# Recognition of a NIPSNAP Family Protein by a Nanobody

The surface covered by this nanobody consisted of a helical stretch, a short loop and a neighboring strand of a NIPSNAP family protein from Actinomycetes. It mixed hydrophobic side chains with charges of both signs.

Target sequence: MITCVVDYTIDAAKVAEFERFAQRWIELVNEHGGTHHGYFLPSEGASDKALALFSFPSLAAYEEYRQLFGVHPDFVAADKIRDDSGCVLRYERSFMRPLLPD

Starting nanobody: QVQLVETGGGLVQAGGSLRLSCVASGGSVSKYNNGWFRQAPGKERDFVAGITASKEKTYYQDSVKGRFTISRDNAKNTVYLQMNSLKPEDTAVYYCKAQSVLIGSPDDDGPVWGRGTLVTVSS

Backbone model:
Amino acid sequence: MITCVVDYTIDAAKVAEFERFAQRWIELVNEHGGTHHGYFLPSEGASDKALALFSFPSLAAYEEYRQLFGVHPDFVAADKIRDDSGCVLRYERSFMRPLLPD
Amino acid sequence: QVQLVETGGGLVQAGGSLRLSCVASGGSVSKYNNGWFRQAPGKERDFVAGITASKEKTYYQDSVKGRFTISRDNAKNTVYLQMNSLKPEDTAVYYCKAQSVLIGSPDDDGPVWGRGTLVTVSS
């Protein structure tokens, strides 16, 4: 199992739009072979940082999932939320071995 | 970095056909999910069609299903959009898009867009 960690820098004035984007991506990951562990949004401290964690059985499974990006209507619609609003300024992805509680 | 150039736009009468070409350079189209998008004056850019890097599965917006066909020729490093039974509402600037599907690819951070080609469908 491999966990993707996405570190977002968001527009602090557009957290509501980012939440709609995040809710859609939670569904897409869960529907397409992954397990989403959630988005973590600004509360106290930095107003423009968010984190998302989700897992796939392997990097190969994640690469198959990526075949939907930019071509599957549901994925294009989810990207449109970000693209129209500009809520995501920057992001970085890391792939990590999970050590999760029982 | 891949670069994309669209050609084949122009003026066509309703019911006519046109084929758009998206020629890639600086990278192989086979490493990308490829898509066509369009933007009519005063409208948002909308998805038209997509083709996956692996297995070449195709996806279409409902309004173009049965009329438009996306295809890819890896030997010519080109993505095509065959547009049949054209309607005035198909009038738009058409953009080609490439989205990397590989982890660690130079294009991993975001999609690459072409500059667009204008399609005008007269009634």

Numbering is sequential along each chain, without an antibody scheme. Every structure, gain, loss and tie described here was computed, not measured. Each variant was compared with the template, the best design up to that point. Substitutions always refer to the nanobody.

## 1. D108S

Asp108 in CDR3 formed salt bridges with target Arg66 and Arg93. Its replacement left the prediction about level, and the template was kept. Ser108 made no lasting contact, which suggested that these bridges contributed little net benefit.

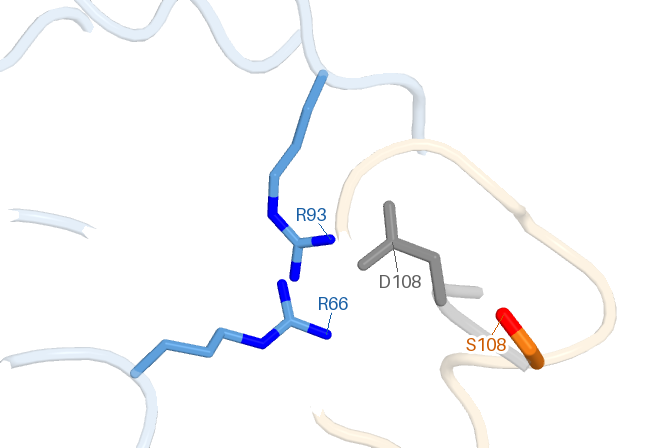
D108S near target Arg66 and Arg93, with the old side chain in gray, the new one in orange and target residues in blue. Here and below, any dashes link polar atoms that lie close in one sampled model; the discussion ignores those that don't recur across predictions.

## 2. N34V

Asn34 in CDR1 only grazed target Val71. The variant came out ahead in the prediction and became the template. Val34 was equally peripheral, although framework Glu44 gained contact with target Lys80. Valine's preference for strand conformations may have helped, but the contacts offered no clear explanation.

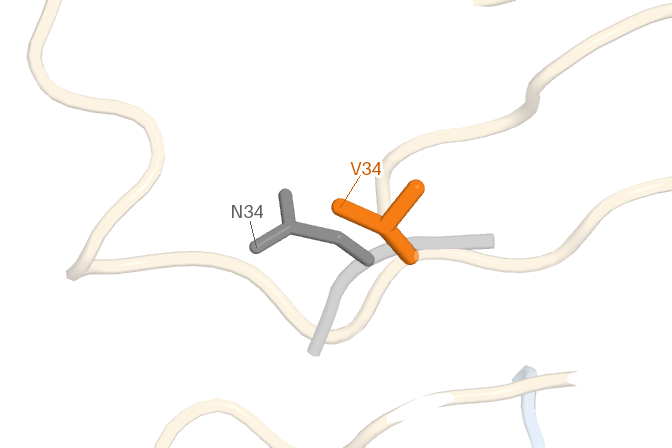
N34V, with no target residue close enough to be drawn.

## 3. G50P/I103P/D109Y

Gly50 in CDR2 brushed target Val71. In CDR3, Ile103 rested against target Leu59, Tyr62 and Glu63, while Asp109 engaged Arg66, Arg93 and Tyr91. This combination fell behind and yielded no reliable model of the complex. Two backbone-restricting prolines and a lost charge were all plausible causes.

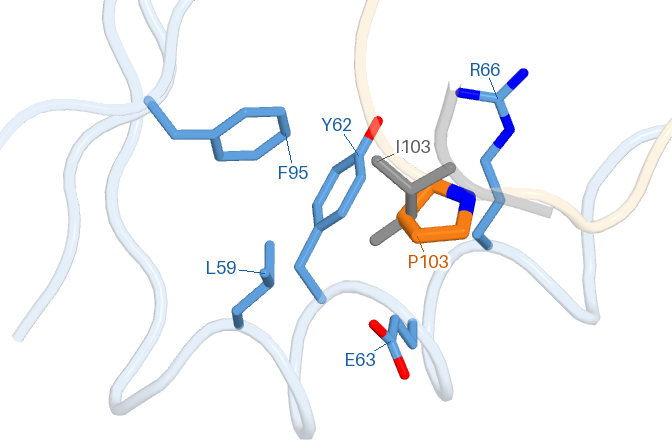
I103P beside target Leu59, Tyr62, Glu63, Arg66 and Phe95.

## 4. D107P

Asp107 in CDR3 had no persistent target contact. The prediction was essentially unchanged, so the template stood. Pro107 was likewise unengaged, and this part of the loop appeared to tolerate a rigid residue.

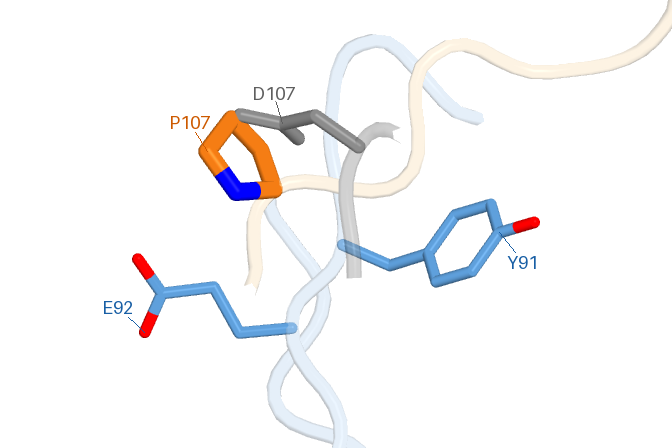
D107P near target Tyr91 and Glu92.

## 5. K97V

Lys97 in CDR3 lay at the margin of target Gly70, Asp79 and Asp83. The variant finished level and was not adopted. Val97 lost those slight contacts. Elsewhere, nanobody Lys55 paired with target Glu64 while Glu44 lost its packing against Lys80, changes that may have offset each other.

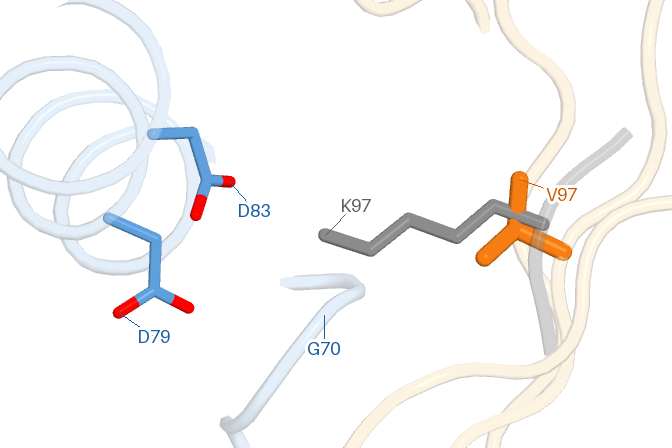
K97V near target Gly70, Asp79 and Asp83.

## 6. Q99D

Gln99 in CDR3 lay against target Phe69. Aspartate came out ahead and was carried forward. It kept that contact, and nanobody Asn33 gained a hydrogen bond to the backbone of target Arg66. Better seating of the neighboring loop may have outweighed the new charge's proximity to target Asp79.

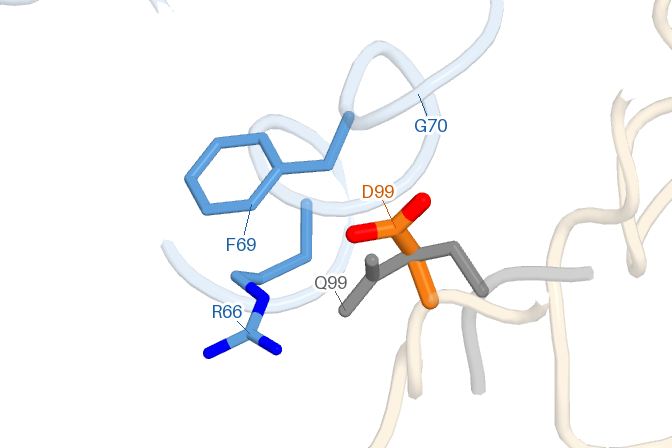
Q99D among target Arg66, Phe69 and Gly70.

## 7. N33D

Asn33 in CDR1 hydrogen-bonded to the backbone of target Arg66, Gln67 and Phe69, and touched Gln67 and Val71. The prediction put the variant far behind, with no dependable binding orientation. Aspartate matches asparagine in shape but lacks its hydrogen-bond donor, and its charge would probably be unwelcome among backbone carbonyls.

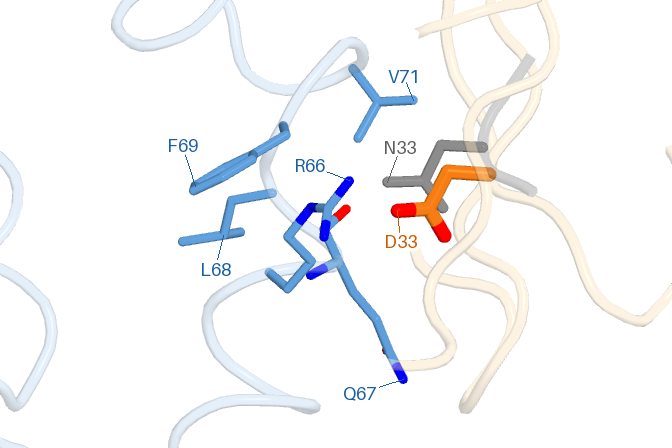
N33D beside target Arg66, Gln67, Leu68, Phe69 and Val71.

## 8. V34T/G50N/P106V

Val34 and Gly50 both skimmed target Val71, whereas Pro106 in CDR3 made no regular contact. Together the substitutions came out far behind, and the complex could not be modelled with confidence. Crowding at position 50 was one possible cause, though this variant did not isolate it.

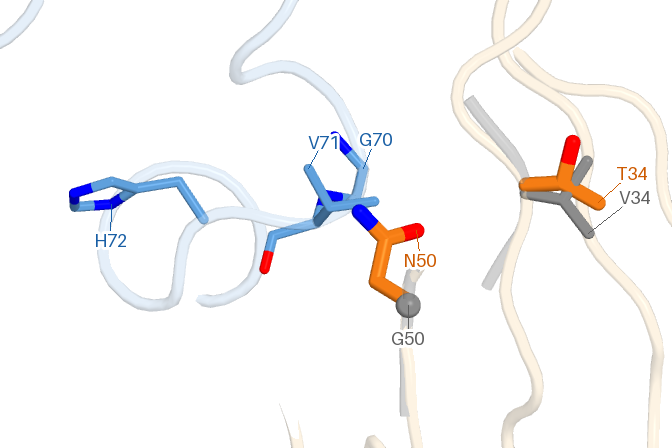
G50N and V34T near target Gly70, Val71 and His72, with the variant laid onto the earlier design's pose.

## 9. N33H/T52Q

Asn33 held its three backbone partners, and Thr52 in CDR2 lightly touched target Gln67 and Val71. This pair trailed the template by a wide margin. No convincing complex emerged, perhaps because histidine could not reproduce the amide's bonding geometry, although the longer Gln52 may also have interfered.

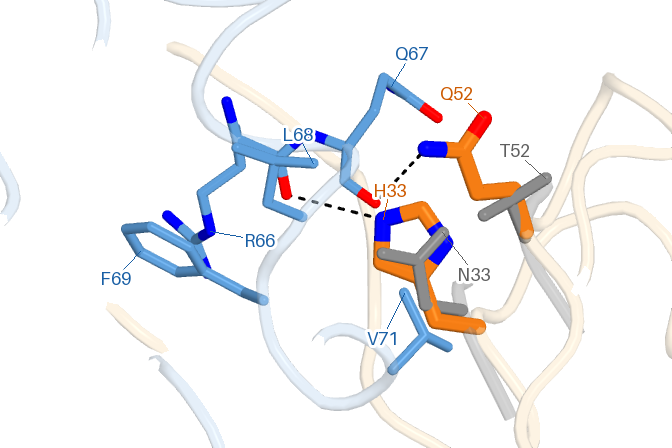
N33H/T52Q near target Arg66, Gln67, Leu68, Phe69 and Val71.

## 10. V101Q

Val101 in CDR3 made glancing contact with target Arg66 and Gln67. Glutamine came out behind. Its contacts were similarly slight, and a salt bridge appeared between nanobody Lys55 and target Glu64, so the interface did not explain the loss. Branched valine may have supported the loop's shape better.

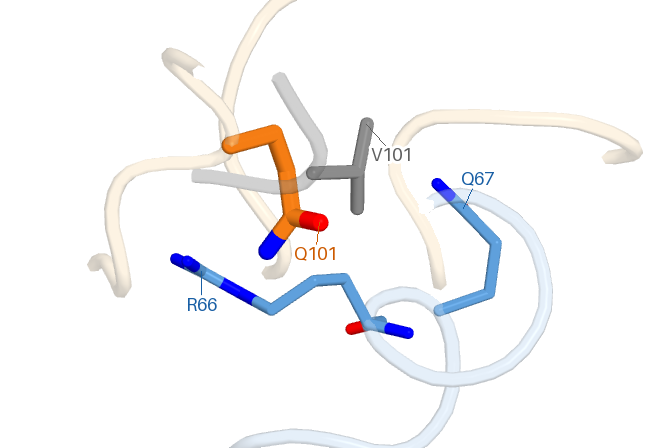
V101Q beside target Arg66 and Gln67.

## 11. G50P

Gly50, at the edge of target Val71, was now replaced on its own. The variant landed far behind, without a credible docked structure. Proline alone was thus enough to disrupt the model. Since a variant carrying asparagine here had also fared badly, the site probably needed glycine's small size or backbone freedom.

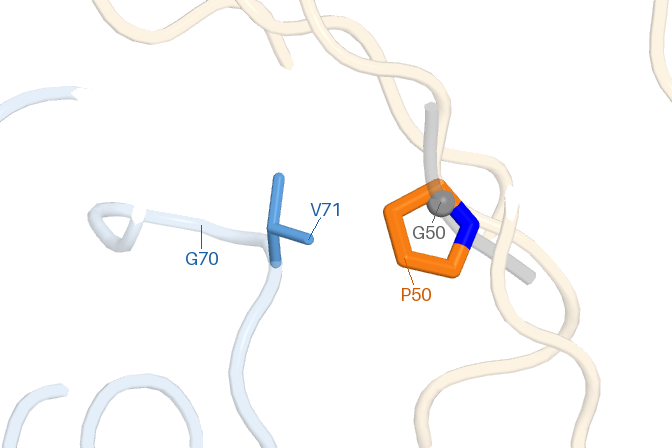
G50P near target Gly70 and Val71.

## 12. N33I

Asn33 linked CDR1 to the target backbone while lying against Gln67 and Val71. With isoleucine, the design came out far behind, and its placement was uncertain. A hydrocarbon side chain cannot make those hydrogen bonds, and all three replacements pointed to a need for the amide itself.

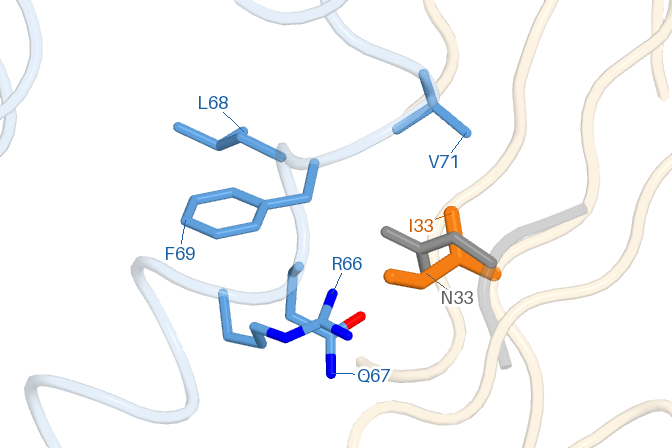
N33I beside target Arg66, Gln67, Leu68, Phe69 and Val71.

## 13. V34I/Y59H/G110Q

Tyr59 in CDR2 covered target Val71, His72 and Pro73. Val34 just reached Val71, and Gly110 in CDR3 just reached Tyr91. The prediction placed this variant behind. Ile34 and Gln110 remained marginal, and His59 retained only Val71. Reduced coverage of the target loop may have outweighed nanobody Asp109's added contacts with Arg66 and Tyr91.

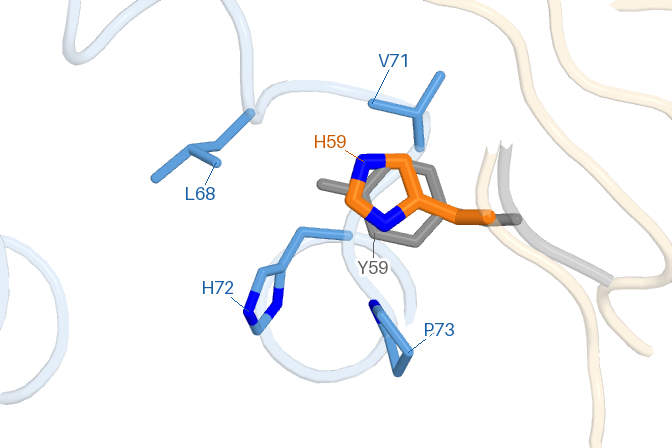
Y59H near target Leu68, Val71, His72 and Pro73.

## 14. S54I/L102D

Ser54 in CDR2 hydrogen-bonded through its backbone to target Gln67, and Leu102 in CDR3 brushed Arg66. The pair pulled ahead and formed the next template. Ile54 leaned against Gln67 and Asp102 lay loosely by Arg93, while nanobody Asn33 lost its bond to Arg66. Either added packing or an acid near the arginines could have helped.

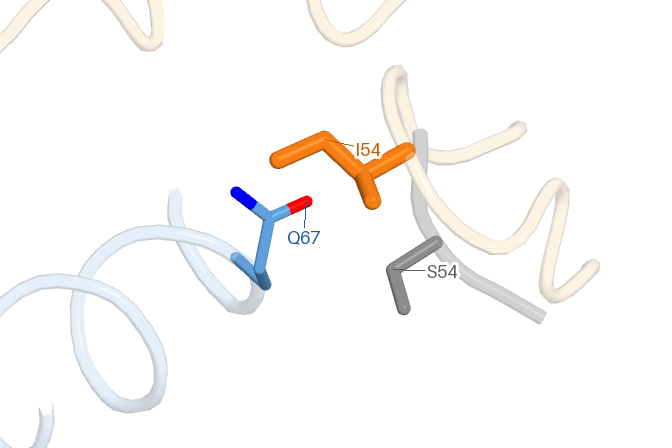
S54I beside target Gln67.

## 15. I54Q/K97H/D107L

Ile54 contacted target Gln67, Lys97 now bridged to Asp79 and Asp83, and Asp107 grazed Tyr91. The variant came out behind. Gln54 still engaged Gln67 and Leu107 met Glu92, but His97 only skimmed Gly70. Despite gains at nanobody Asn33 and Asp99, the lost salt bridges may have been costly, although removing Lys97 had been neutral when it was less engaged.

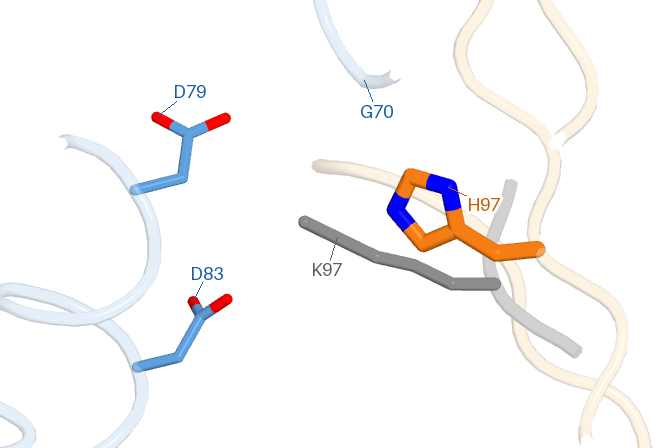
K97H near target Gly70, Asp79 and Asp83.

## 16. I103L/S105V/D108S

Within CDR3, Ile103 nestled among target Leu59, Tyr62, Glu63 and Phe95, Ser105 brushed Arg93, and Asp108 paired with Arg66 and Arg93. These substitutions came out ahead and were retained. Leu103 kept the same partners, Val105 had none, and Ser108 formed a backbone-to-backbone hydrogen bond with Tyr91. Nanobody Asp107 took over both arginines, and Trp113 reached target Asp83. The gain may have reflected a rearranged loop, since D108S alone had been neutral earlier.

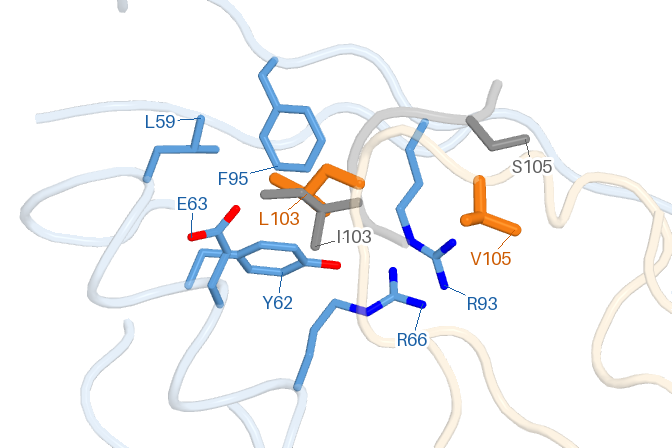
I103L and S105V near target Leu59, Tyr62, Glu63, Arg66, Arg93 and Phe95.

## 17. T52S/G104S/G110E

Thr52 lightly touched target Gln67 and Val71, Gly104 was unengaged, and Gly110 bordered Tyr91. The result was a tie, leaving the template in place. Ser52 settled against Gln67, Ser104 stayed free, and Glu110 only grazed Leu89. Nanobody Asn33 regained its bond to Arg66, but losses at Lys97, Ser108 and Pro111 apparently balanced the gains.

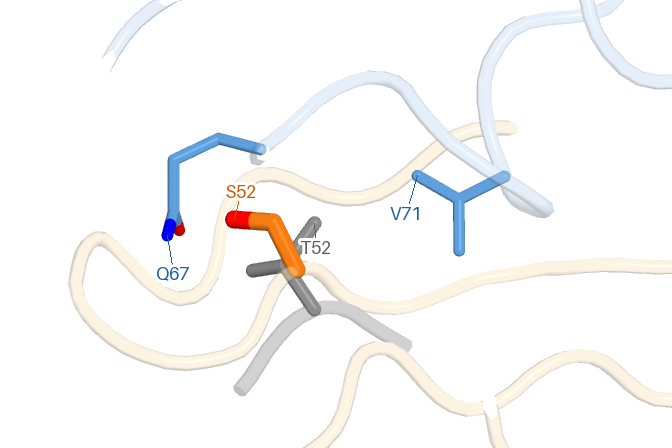
T52S near target Gln67 and Val71.

## 18. S108W

Ser108 was bonded backbone to backbone with target Tyr91. Tryptophan came out about even and was not kept. It preserved the bond and added contact with Arg90 and Glu92, suggesting that this position had room for bulk but gained little from it.

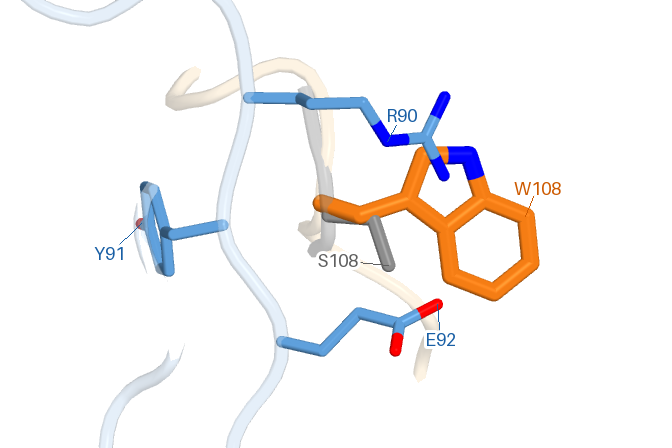
S108W beside target Arg90, Tyr91 and Glu92.

## 19. T52S/G110E/P111I

Thr52 again lay loosely by target Gln67 and Val71, Gly110 bordered Tyr91, and Pro111 in CDR3 rested on Arg82. This variant moved ahead in the prediction and was adopted. Ser52 contacted Gln67, and Ile111 only brushed Arg82 and Tyr91. Glu110 now formed salt bridges with Arg66 and Arg93 and a hydrogen bond with Tyr91.

Nanobody Asn33 recovered its bond to Arg66, while the Asp107–Arg66, Lys97–Asp83 and Ser108–Tyr91 links to the target were lost. Because T52S/G110E had been neutral alongside G104S, removing Pro111 or keeping Gly104 may have let the glutamate reach the arginines.

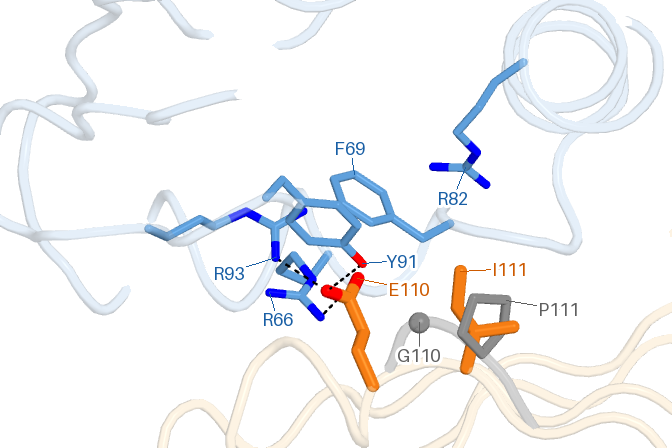
G110E and P111I near target Arg66, Phe69, Arg82, Tyr91 and Arg93, with the old binder laid onto the new pose.

## The resulting design

Variant 19 was the best overall. It carried N34V/T52S/S54I/Q99D/L102D/I103L/S105V/D108S/G110E/P111I and came out far ahead of the starting nanobody, with a confidently modelled interface.

Final nanobody: QVQLVETGGGLVQAGGSLRLSCVASGGSVSKYNVGWFRQAPGKERDFVAGISAIKEKTYYQDSVKGRFTISRDNAKNTVYLQMNSLKPEDTAVYYCKADSVDLGVPDSDEIVWGRGTLVTVSS

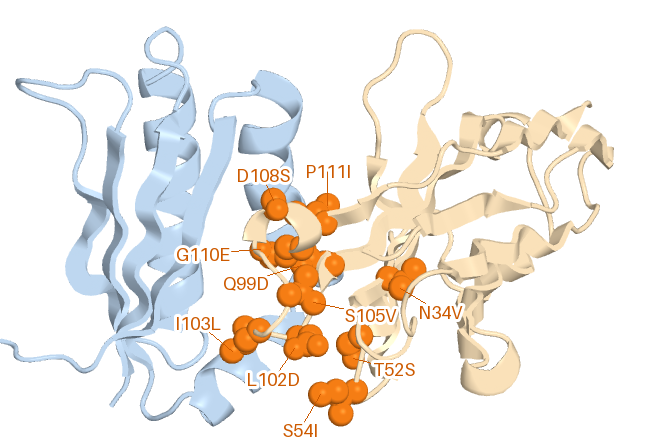
The final complex, with the target in pale blue, the nanobody in pale orange and side chains that differ from the start as orange spheres.

## What the predictions favored

The clearest preferences were for asparagine at nanobody position 33, bonding to the backbone of target Arg66, Gln67 and Phe69, and glycine at position 50 beside Val71. Every variant that changed either lost its well-defined binding orientation.

Nonpolar contacts surrounded these residues. Nanobody Tyr59 covered target Val71, His72 and Pro73, framework Phe37 and Phe47 met Val76, and leucine or isoleucine at position 103 fitted against Leu59, Tyr62 and Phe95. Valine was favored over asparagine at position 34 and over glutamine at 101.

The best model answered target Arg66 and Arg93 with CDR3 acids at positions 99, 107 and 110, and paired nanobody Glu44, Lys55 and Lys97 with target Lys80, Glu64 and Asp79, respectively. The arginines' partners shifted between designs, so well-placed negative charge appeared to matter more than any one acidic residue.

The predictions argued against replacing Asn33 or Gly50 and, less certainly, against shrinking Tyr59 or removing an engaged Lys97. Extra bulk at position 108 brought no predicted advantage.